Recognition of a bacterial GTP-binding protein by an antibody Fv

The target is a bacterial GTP-binding protein, or possibly one domain of it. Its site is a largely helical surface, rich in charged residues and histidines.

Target sequence: MTLEKHDLVHEFPEYRERIHTLKTQDAHFARLFAEYHELDHEIRRVEQELETPSDAVVEQLKQRRVRLKDELYRLLQAA

Starting Fv: VH: EVQLVESGGGLVQPGGSLRLSCAASGFTFDDGYIHWVRQAPGKGLEWVAYISLLTLLPYYADSVKGRFTISADTSKNTAYLQMNSLRAEDTAVYYCARAELFFDPDDEYYFAMDYWGQGTLVTVSS VL: DIQMTQSPSSLSASVGDRVTITCRASQSIGNDLAWYQQKPGKAPKLLIYSASSLHSGVPSRFSGSRSGTDFTLTISSLQPEDFATYYCQQYKSFPYTFGQGTKVEIK

Co-folded model of the target and the binder:
Amino acid sequence: MTLEKHDLVHEFPEYRERIHTLKTQDAHFARLFAEYHELDHEIRRVEQELETPSDAVVEQLKQRRVRLKDELYRLLQAA
Amino acid sequence: EVQLVESGGGLVQPGGSLRLSCAASGFTFDDGYIHWVRQAPGKGLEWVAYISLLTLLPYYADSVKGRFTISADTSKNTAYLQMNSLRAEDTAVYYCARAELFFDPDDEYYFAMDYWGQGTLVTVSS
Amino acid sequence: DIQMTQSPSSLSASVGDRVTITCRASQSIGNDLAWYQQKPGKAPKLLIYSASSLHSGVPSRFSGSRSGTDFTLTISSLQPEDFATYYCQQYKSFPYTFGQGTKVEIK
């Protein structure tokens, strides 16, 4: 299990400047950006604990993170 | 203005229970974190628990796990700490604090406790 | 658990002095380190997050730095309102832990 953060900038380094611009100037992007990183933080913490939520709950959180990452990517490509 | 107000502290005998409240205003109670941090008289800070307001998943320090329960009621903008089986070493001022998302200049994200309540005193004494 | 060791436990200083407080983590925490200020009878107040990032409204005389697992809080020119106890805190992994505190007193 990796404990590394999946910061959007490190996932898409080629979009670093565009990420910075959109997170400060586009409310929709900013909301999804914040939600993605908060969810990433929660997933990392859940995976560190021996007494975690059910596997179904963890899998649901991970699927949500993927959907957010995909939507953020689409917004980055369109900008 | 972000405000957090704790209540529910008091004097209780060992083995007793108390429920602390952390009433929030000035922000949306639907993301970020609410922490409980305690400070025994004349001592330093000790982290107790947090709850994610996004997922409602709680986490506890080993010293309180099984005895304390953190929860949140988003409709009332209030978090709670239910404290059961209290011990003398639980005597402390209990603070609630909000942690929100921060980014550093390298765009790495962090959560830090940027707003704190005034604290409420819990004394566990026979 | 990650242990956070602060030094010194206390210090006395005069207004205008440069003050340095250190905090050492027992293992790597990257930049997941915050500094808090606490005045008597008051709640802690966030000064620095991410090891070196100054929280909004905090005077520029405060700065933070990191070298490996060693972290430093510096007050470049101590002011009367800076007499307080300072805590570091790691938030890399559970349980989140605080240093024991450093009390800065007027000489």

Binder residues are marked HC (heavy chain) or LC (light chain) and numbered sequentially along each chain; unmarked residues are the target's. All structures and binding effects are computed estimates that only experiment could confirm. Each trial modifies the best design so far, and its mutations carry forward only where stated.

Trial 1. If HC L54→P/HC D106→I is made, the Fv is predicted to bind far worse. HC L54, in CDR-H2, originally rests against E38, L39 and R64, while HC D106 only grazes R16. Proline may distort the loop, but the mutant has no reliable pose to examine.

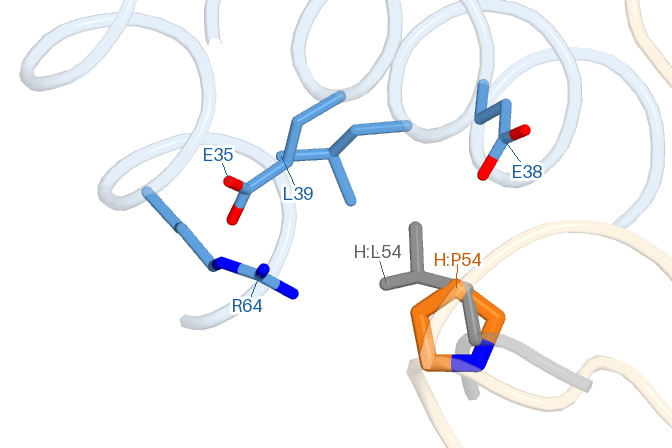
HC L54→P near E38, L39 and R64, with the old side chain gray, the new one orange and target residues blue. These views use one predicted model apiece and draw its polar contacts as dashes; only those that persist from model to model count as bonds in the text.

Trial 2. Computed against the best design so far, HC L54→F/HC T55→S is strongly negative for binding. HC T55 lies against E42 and L61. A bulky ring next door may crowd this patch, though the pose is again too uncertain to tell.

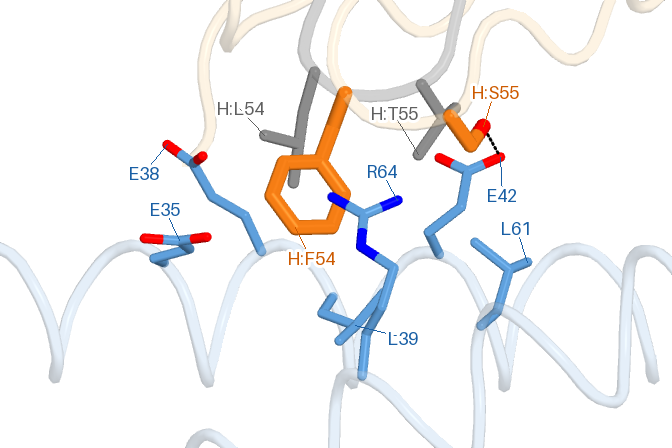
HC L54→F/HC T55→S near E38, L39, E42 and L61.

Trial 3. Consider HC L54→H/HC Y109→H, which greatly worsens predicted binding. HC Y109, in CDR-H3, nestles among K5, D7, H37, D40 and H41, and hydrogen-bonds to D40 and R44. Histidine probably lacks that reach, but no dependable pose emerges.

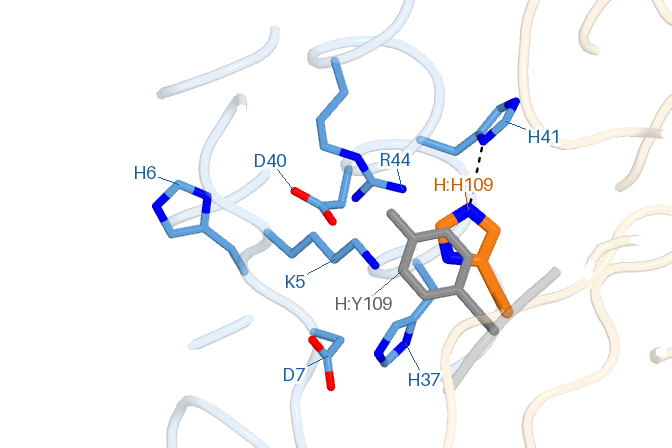
HC Y109→H near K5, H37, D40 and R44.

Trial 4. HC T55→S/LC Y91→D greatly strengthens predicted binding, and both mutations carry forward. The serine gives up the L61 contact but hydrogen-bonds to E42. LC Y91 has no stable partner, whereas the aspartate bonds through its backbone to R45 and brings a complementary charge nearby. Either mutation could drive the gain.

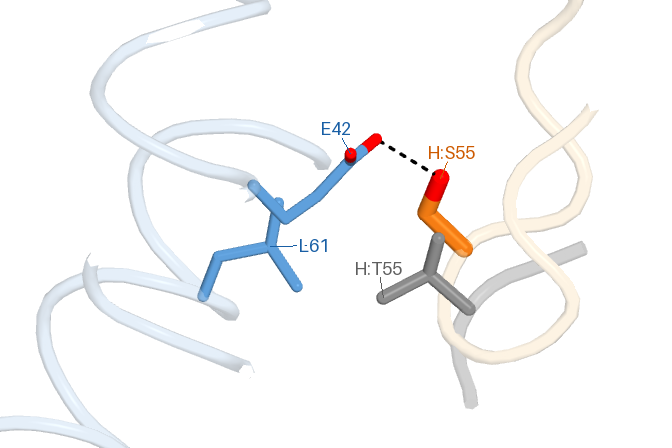
HC T55→S near E42 and L61.

Trial 5. Probably, HC Y59→F/LC D32→V leaves the Fv binding less tightly in the model. The HC ring moves from E49 to R45 and E51, and the whole pose shifts. Valine cannot keep the salt bridge from LC D32 to K5, a plausible cost.

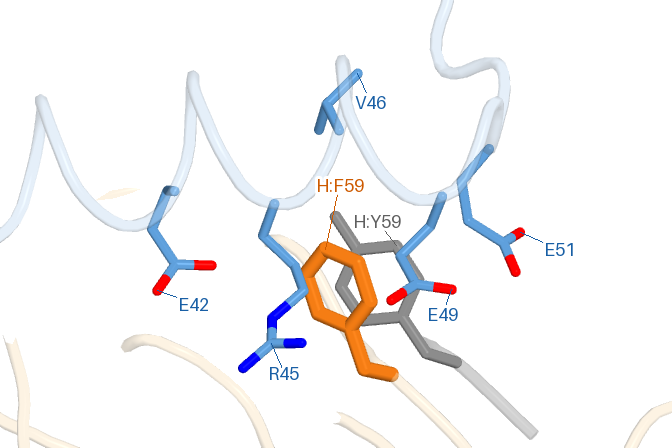
HC Y59→F near R45, E49 and E51.

Trial 6. Engineered into the best design so far, HC L57→I/HC L101→F sharply loosens predicted binding. Isoleucine turns a glancing contact with P53 into a firmer one. Phenylalanine leaves the leucine's place against A34 and H37 for E38 and H41, suggesting that it is too large for that spot.

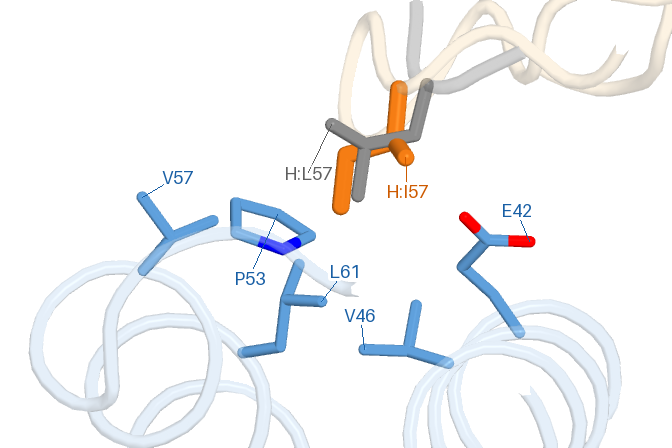
HC L57→I near V46, P53 and V57.

Trial 7. If HC Y33→N/HC L54→H is made, binding is expected to be far worse. HC Y33 hydrogen-bonds to H41 and E42, while the short asparagine scarcely reaches H41. Histidine trades the leucine's contacts with E38 and L39 for a hydrogen bond to R64, apparently too little compensation.

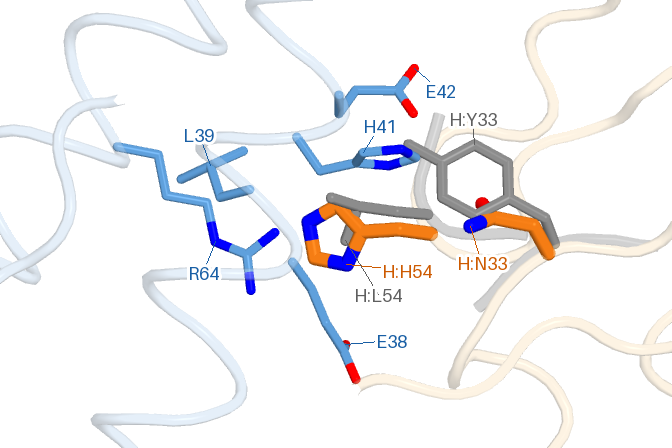
HC Y33→N/HC L54→H near L39, H41, E42 and R64.

Trial 8. The computed effect of LC F94→L/LC Y96→L is positive for binding, and the pair is retained. LC residue 94 moves from E49 onto R45, while LC residue 96 loses its hydrogen bond and most contact with R45. LC D91 now forms a salt bridge with that arginine, so the smaller side chains may make room for charge pairing.

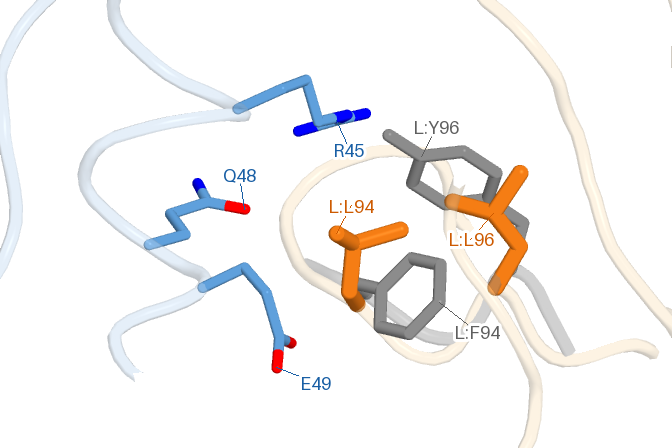
LC F94→L/LC Y96→L near R45, Q48 and E49.

Trial 9. Consider HC S52→K/LC S93→D, which tends to worsen predicted binding. Both serines touch the target only lightly. Lysine adds a salt bridge to E38, and aspartate a hydrogen bond to Q48. However, HC Y33 loses its bond to E42 and HC L54 its contact with E38, perhaps because lysine crowds them.

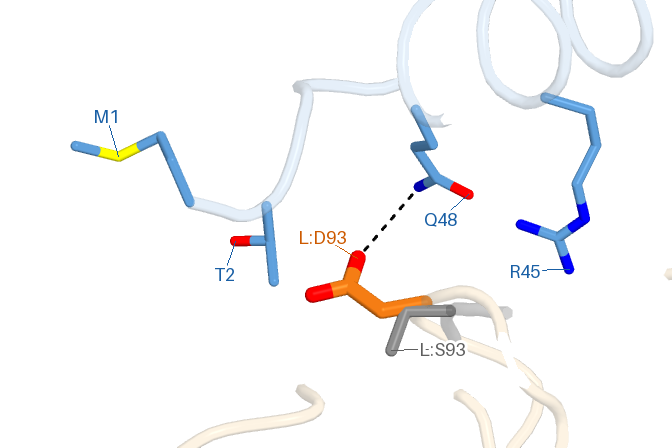
LC S93→D near T2, R45 and Q48.

Trial 10. HC G32→Y/LC L94→E weakens predicted binding. Tyrosine keeps the glycine's backbone bond to E38 and adds contact with A34. Glutamate, like leucine, lies against R45 and adds a salt bridge, but it also approaches E49, where repulsion may offset the benefit.

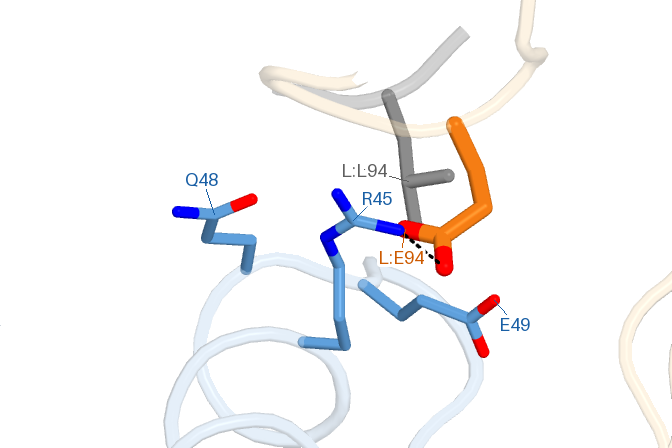
LC L94→E near R45, Q48 and E49.

Trial 11. Probably, HC L53→K/LC S93→D leaves the Fv binding more tightly in the model, and both mutations are kept. HC L53 has no lasting contact, but lysine forms a salt bridge with E38 and a backbone bond to E42. An unfavorable approach of HC D31 to E38 disappears, and LC D93 again bonds to Q48. Comparison with trial 9 suggests that HC position 53 suits lysine better than position 52.

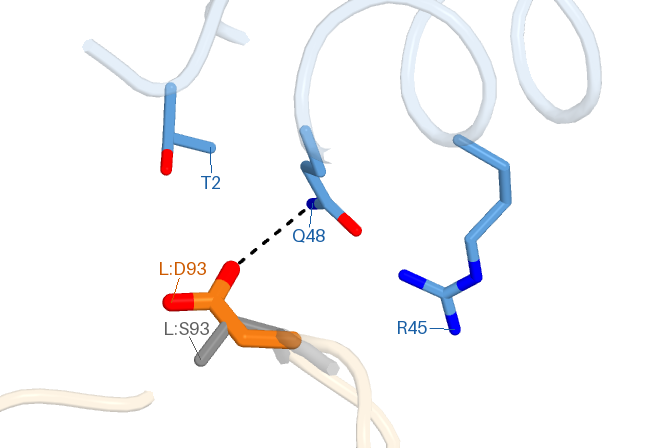
LC S93→D near T2, R45 and Q48.

Trial 12. Introduced into the best design so far, HC Y109→P/LC D32→L greatly loosens predicted binding. Proline retains only the H37 contact from the tyrosine's extensive network, and leucine forfeits the K5 salt bridge. Both changes release K5, which probably contributes.

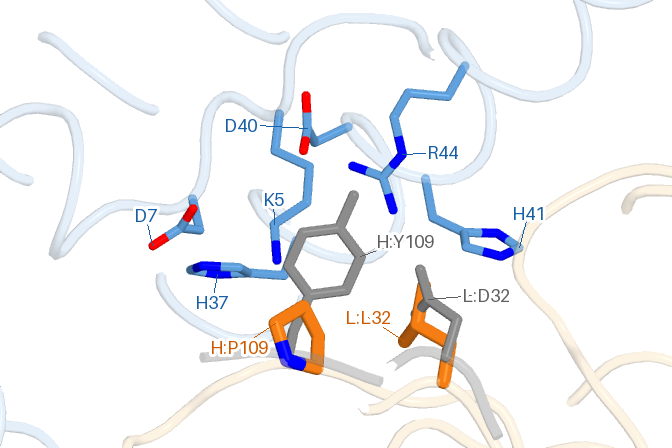
HC Y109→P/LC D32→L near K5, D7, H37 and D40.

Trial 13. If HC L54→M/LC D93→S is made, the Fv is predicted to bind worse. Methionine preserves the leucine's contacts with E38, L39 and E42, but not its backbone bond to E42. The restored serine drops the Q48 hydrogen bond, and either loss could matter.

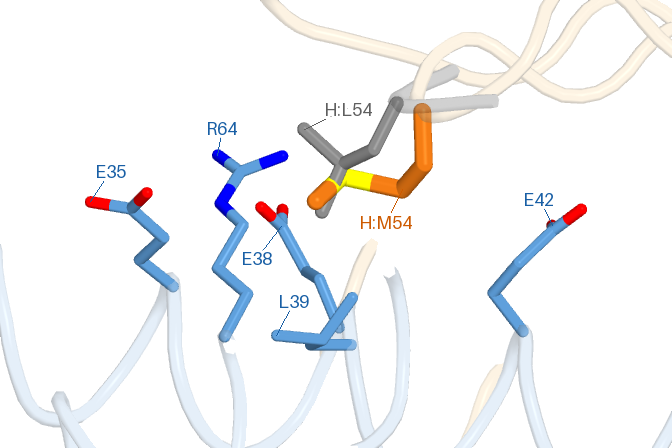
HC L54→M near E38, L39 and E42.

Trial 14. Computed against the best design so far, HC L54→N/HC Y109→I is strongly negative for binding. Asparagine finds hydrogen bonds to E38 and R64 but leaves L39. Isoleucine touches F33 and H37, abandoning K5, D7, D40 and H41, so hydrophobic bulk seems a poor substitute for tyrosine.

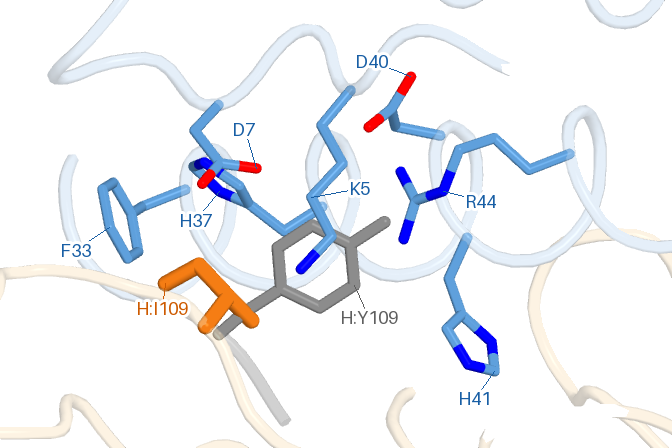
HC Y109→I near F33, H37, D40 and H41.

Trial 15. Consider HC Y33→F/HC D107→G, which greatly worsens predicted binding. Phenylalanine stays against E38 and H41 but lacks the hydroxyl to bond with E42. Glycine surrenders the aspartate's hydrogen bond to H20 and salt bridge to K23. These polar losses plausibly add up.

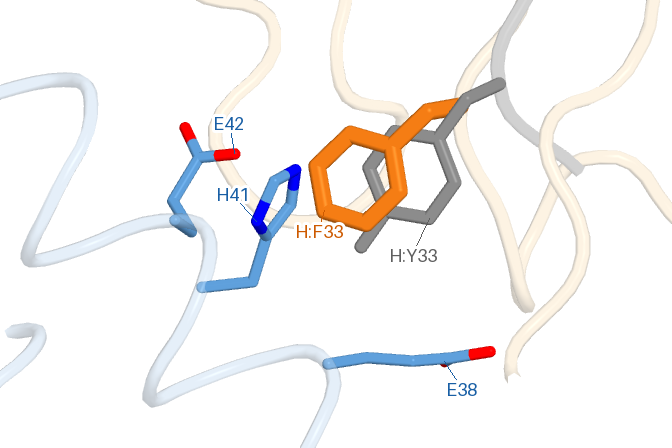
HC Y33→F near E38, H41 and E42.

Trial 16. HC L101→F/HC F111→I greatly weakens predicted binding. As in trial 6, the new phenylalanine leaves A34 for E38 and H41, the residues HC F111 normally covers. Isoleucine retains only H41, and the relocated ring apparently cannot compensate.

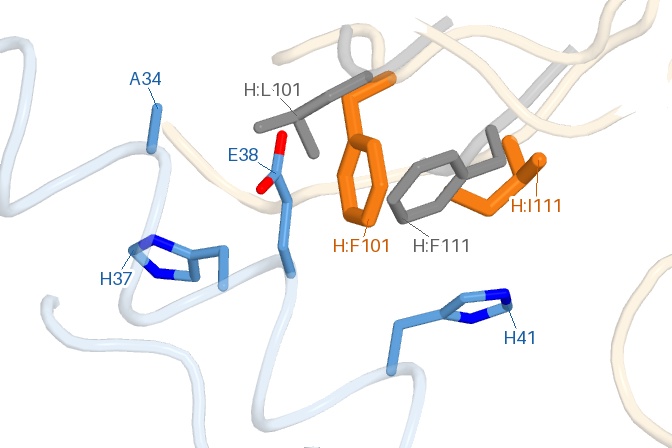
HC L101→F/HC F111→I near A34, H37, E38 and H41.

Trial 17. Probably, HC F103→E/LC L94→V leaves the Fv binding far less tightly in the model. Valine keeps the R45 contact. HC F103 spans K23, F33 and H37; glutamate gains a salt bridge to K23 but loses H37, and HC K53 loses its bridge to E38. A charge may be ill suited to this partly aromatic patch.

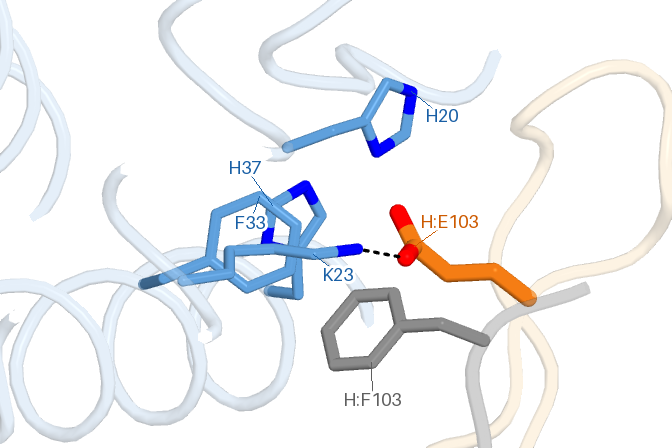
HC F103→E near K23, F33 and H37.

The best design overall comes from trial 11 and carries HC L53→K/HC T55→S/LC Y91→D/LC S93→D/LC F94→L/LC Y96→L. Its interface is modelled with confidence, and it is predicted to bind far better than the starting Fv.

Final Fv: VH: EVQLVESGGGLVQPGGSLRLSCAASGFTFDDGYIHWVRQAPGKGLEWVAYISKLSLLPYYADSVKGRFTISADTSKNTAYLQMNSLRAEDTAVYYCARAELFFDPDDEYYFAMDYWGQGTLVTVSS VL: DIQMTQSPSSLSASVGDRVTITCRASQSIGNDLAWYQQKPGKAPKLLIYSASSLHSGVPSRFSGSRSGTDFTLTISSLQPEDFATYYCQQDKDLPLTFGQGTKVEIK

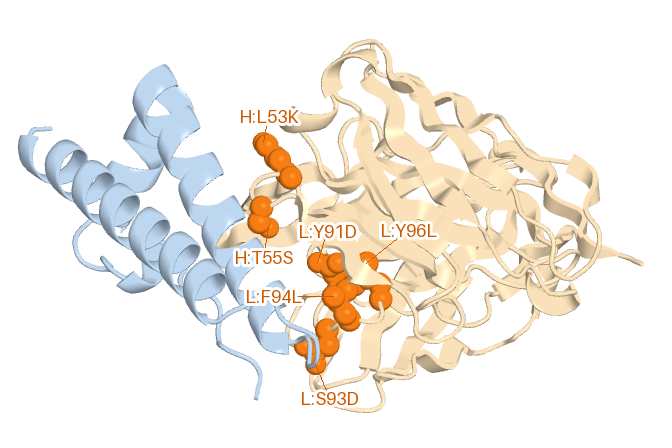
The final complex, with the target pale blue, the binder pale orange and side chains that differ from the start as orange spheres.

Because every trial pairs mutations, preferences at single positions remain inferences. Around the acidic E38 and E42, the predictions favor lysine at HC 53 and hydroxyl groups at HC 33, 52 and 55, with leucine at HC 54 against L39. Along F33 to H41, they favor leucine at HC 101, phenylalanine at HC 103 and 111, and tyrosine at HC 109, which combines broad contact with a hydrogen bond to D40. Aspartates at LC 32, LC 91 and HC 107 complement K5, R45 and K23, while another at LC 93 bonds to Q48. Leucines at LC 94 and 96 appear to suit the space beside R45.

The predictions disfavor replacing HC L54 or HC Y109, enlarging HC L101, and removing the polar groups of HC Y33, HC D107 or LC D32. They also caution against new salt bridges that disturb neighboring contacts or bring like charges together, as with HC K52, HC E103 and LC E94.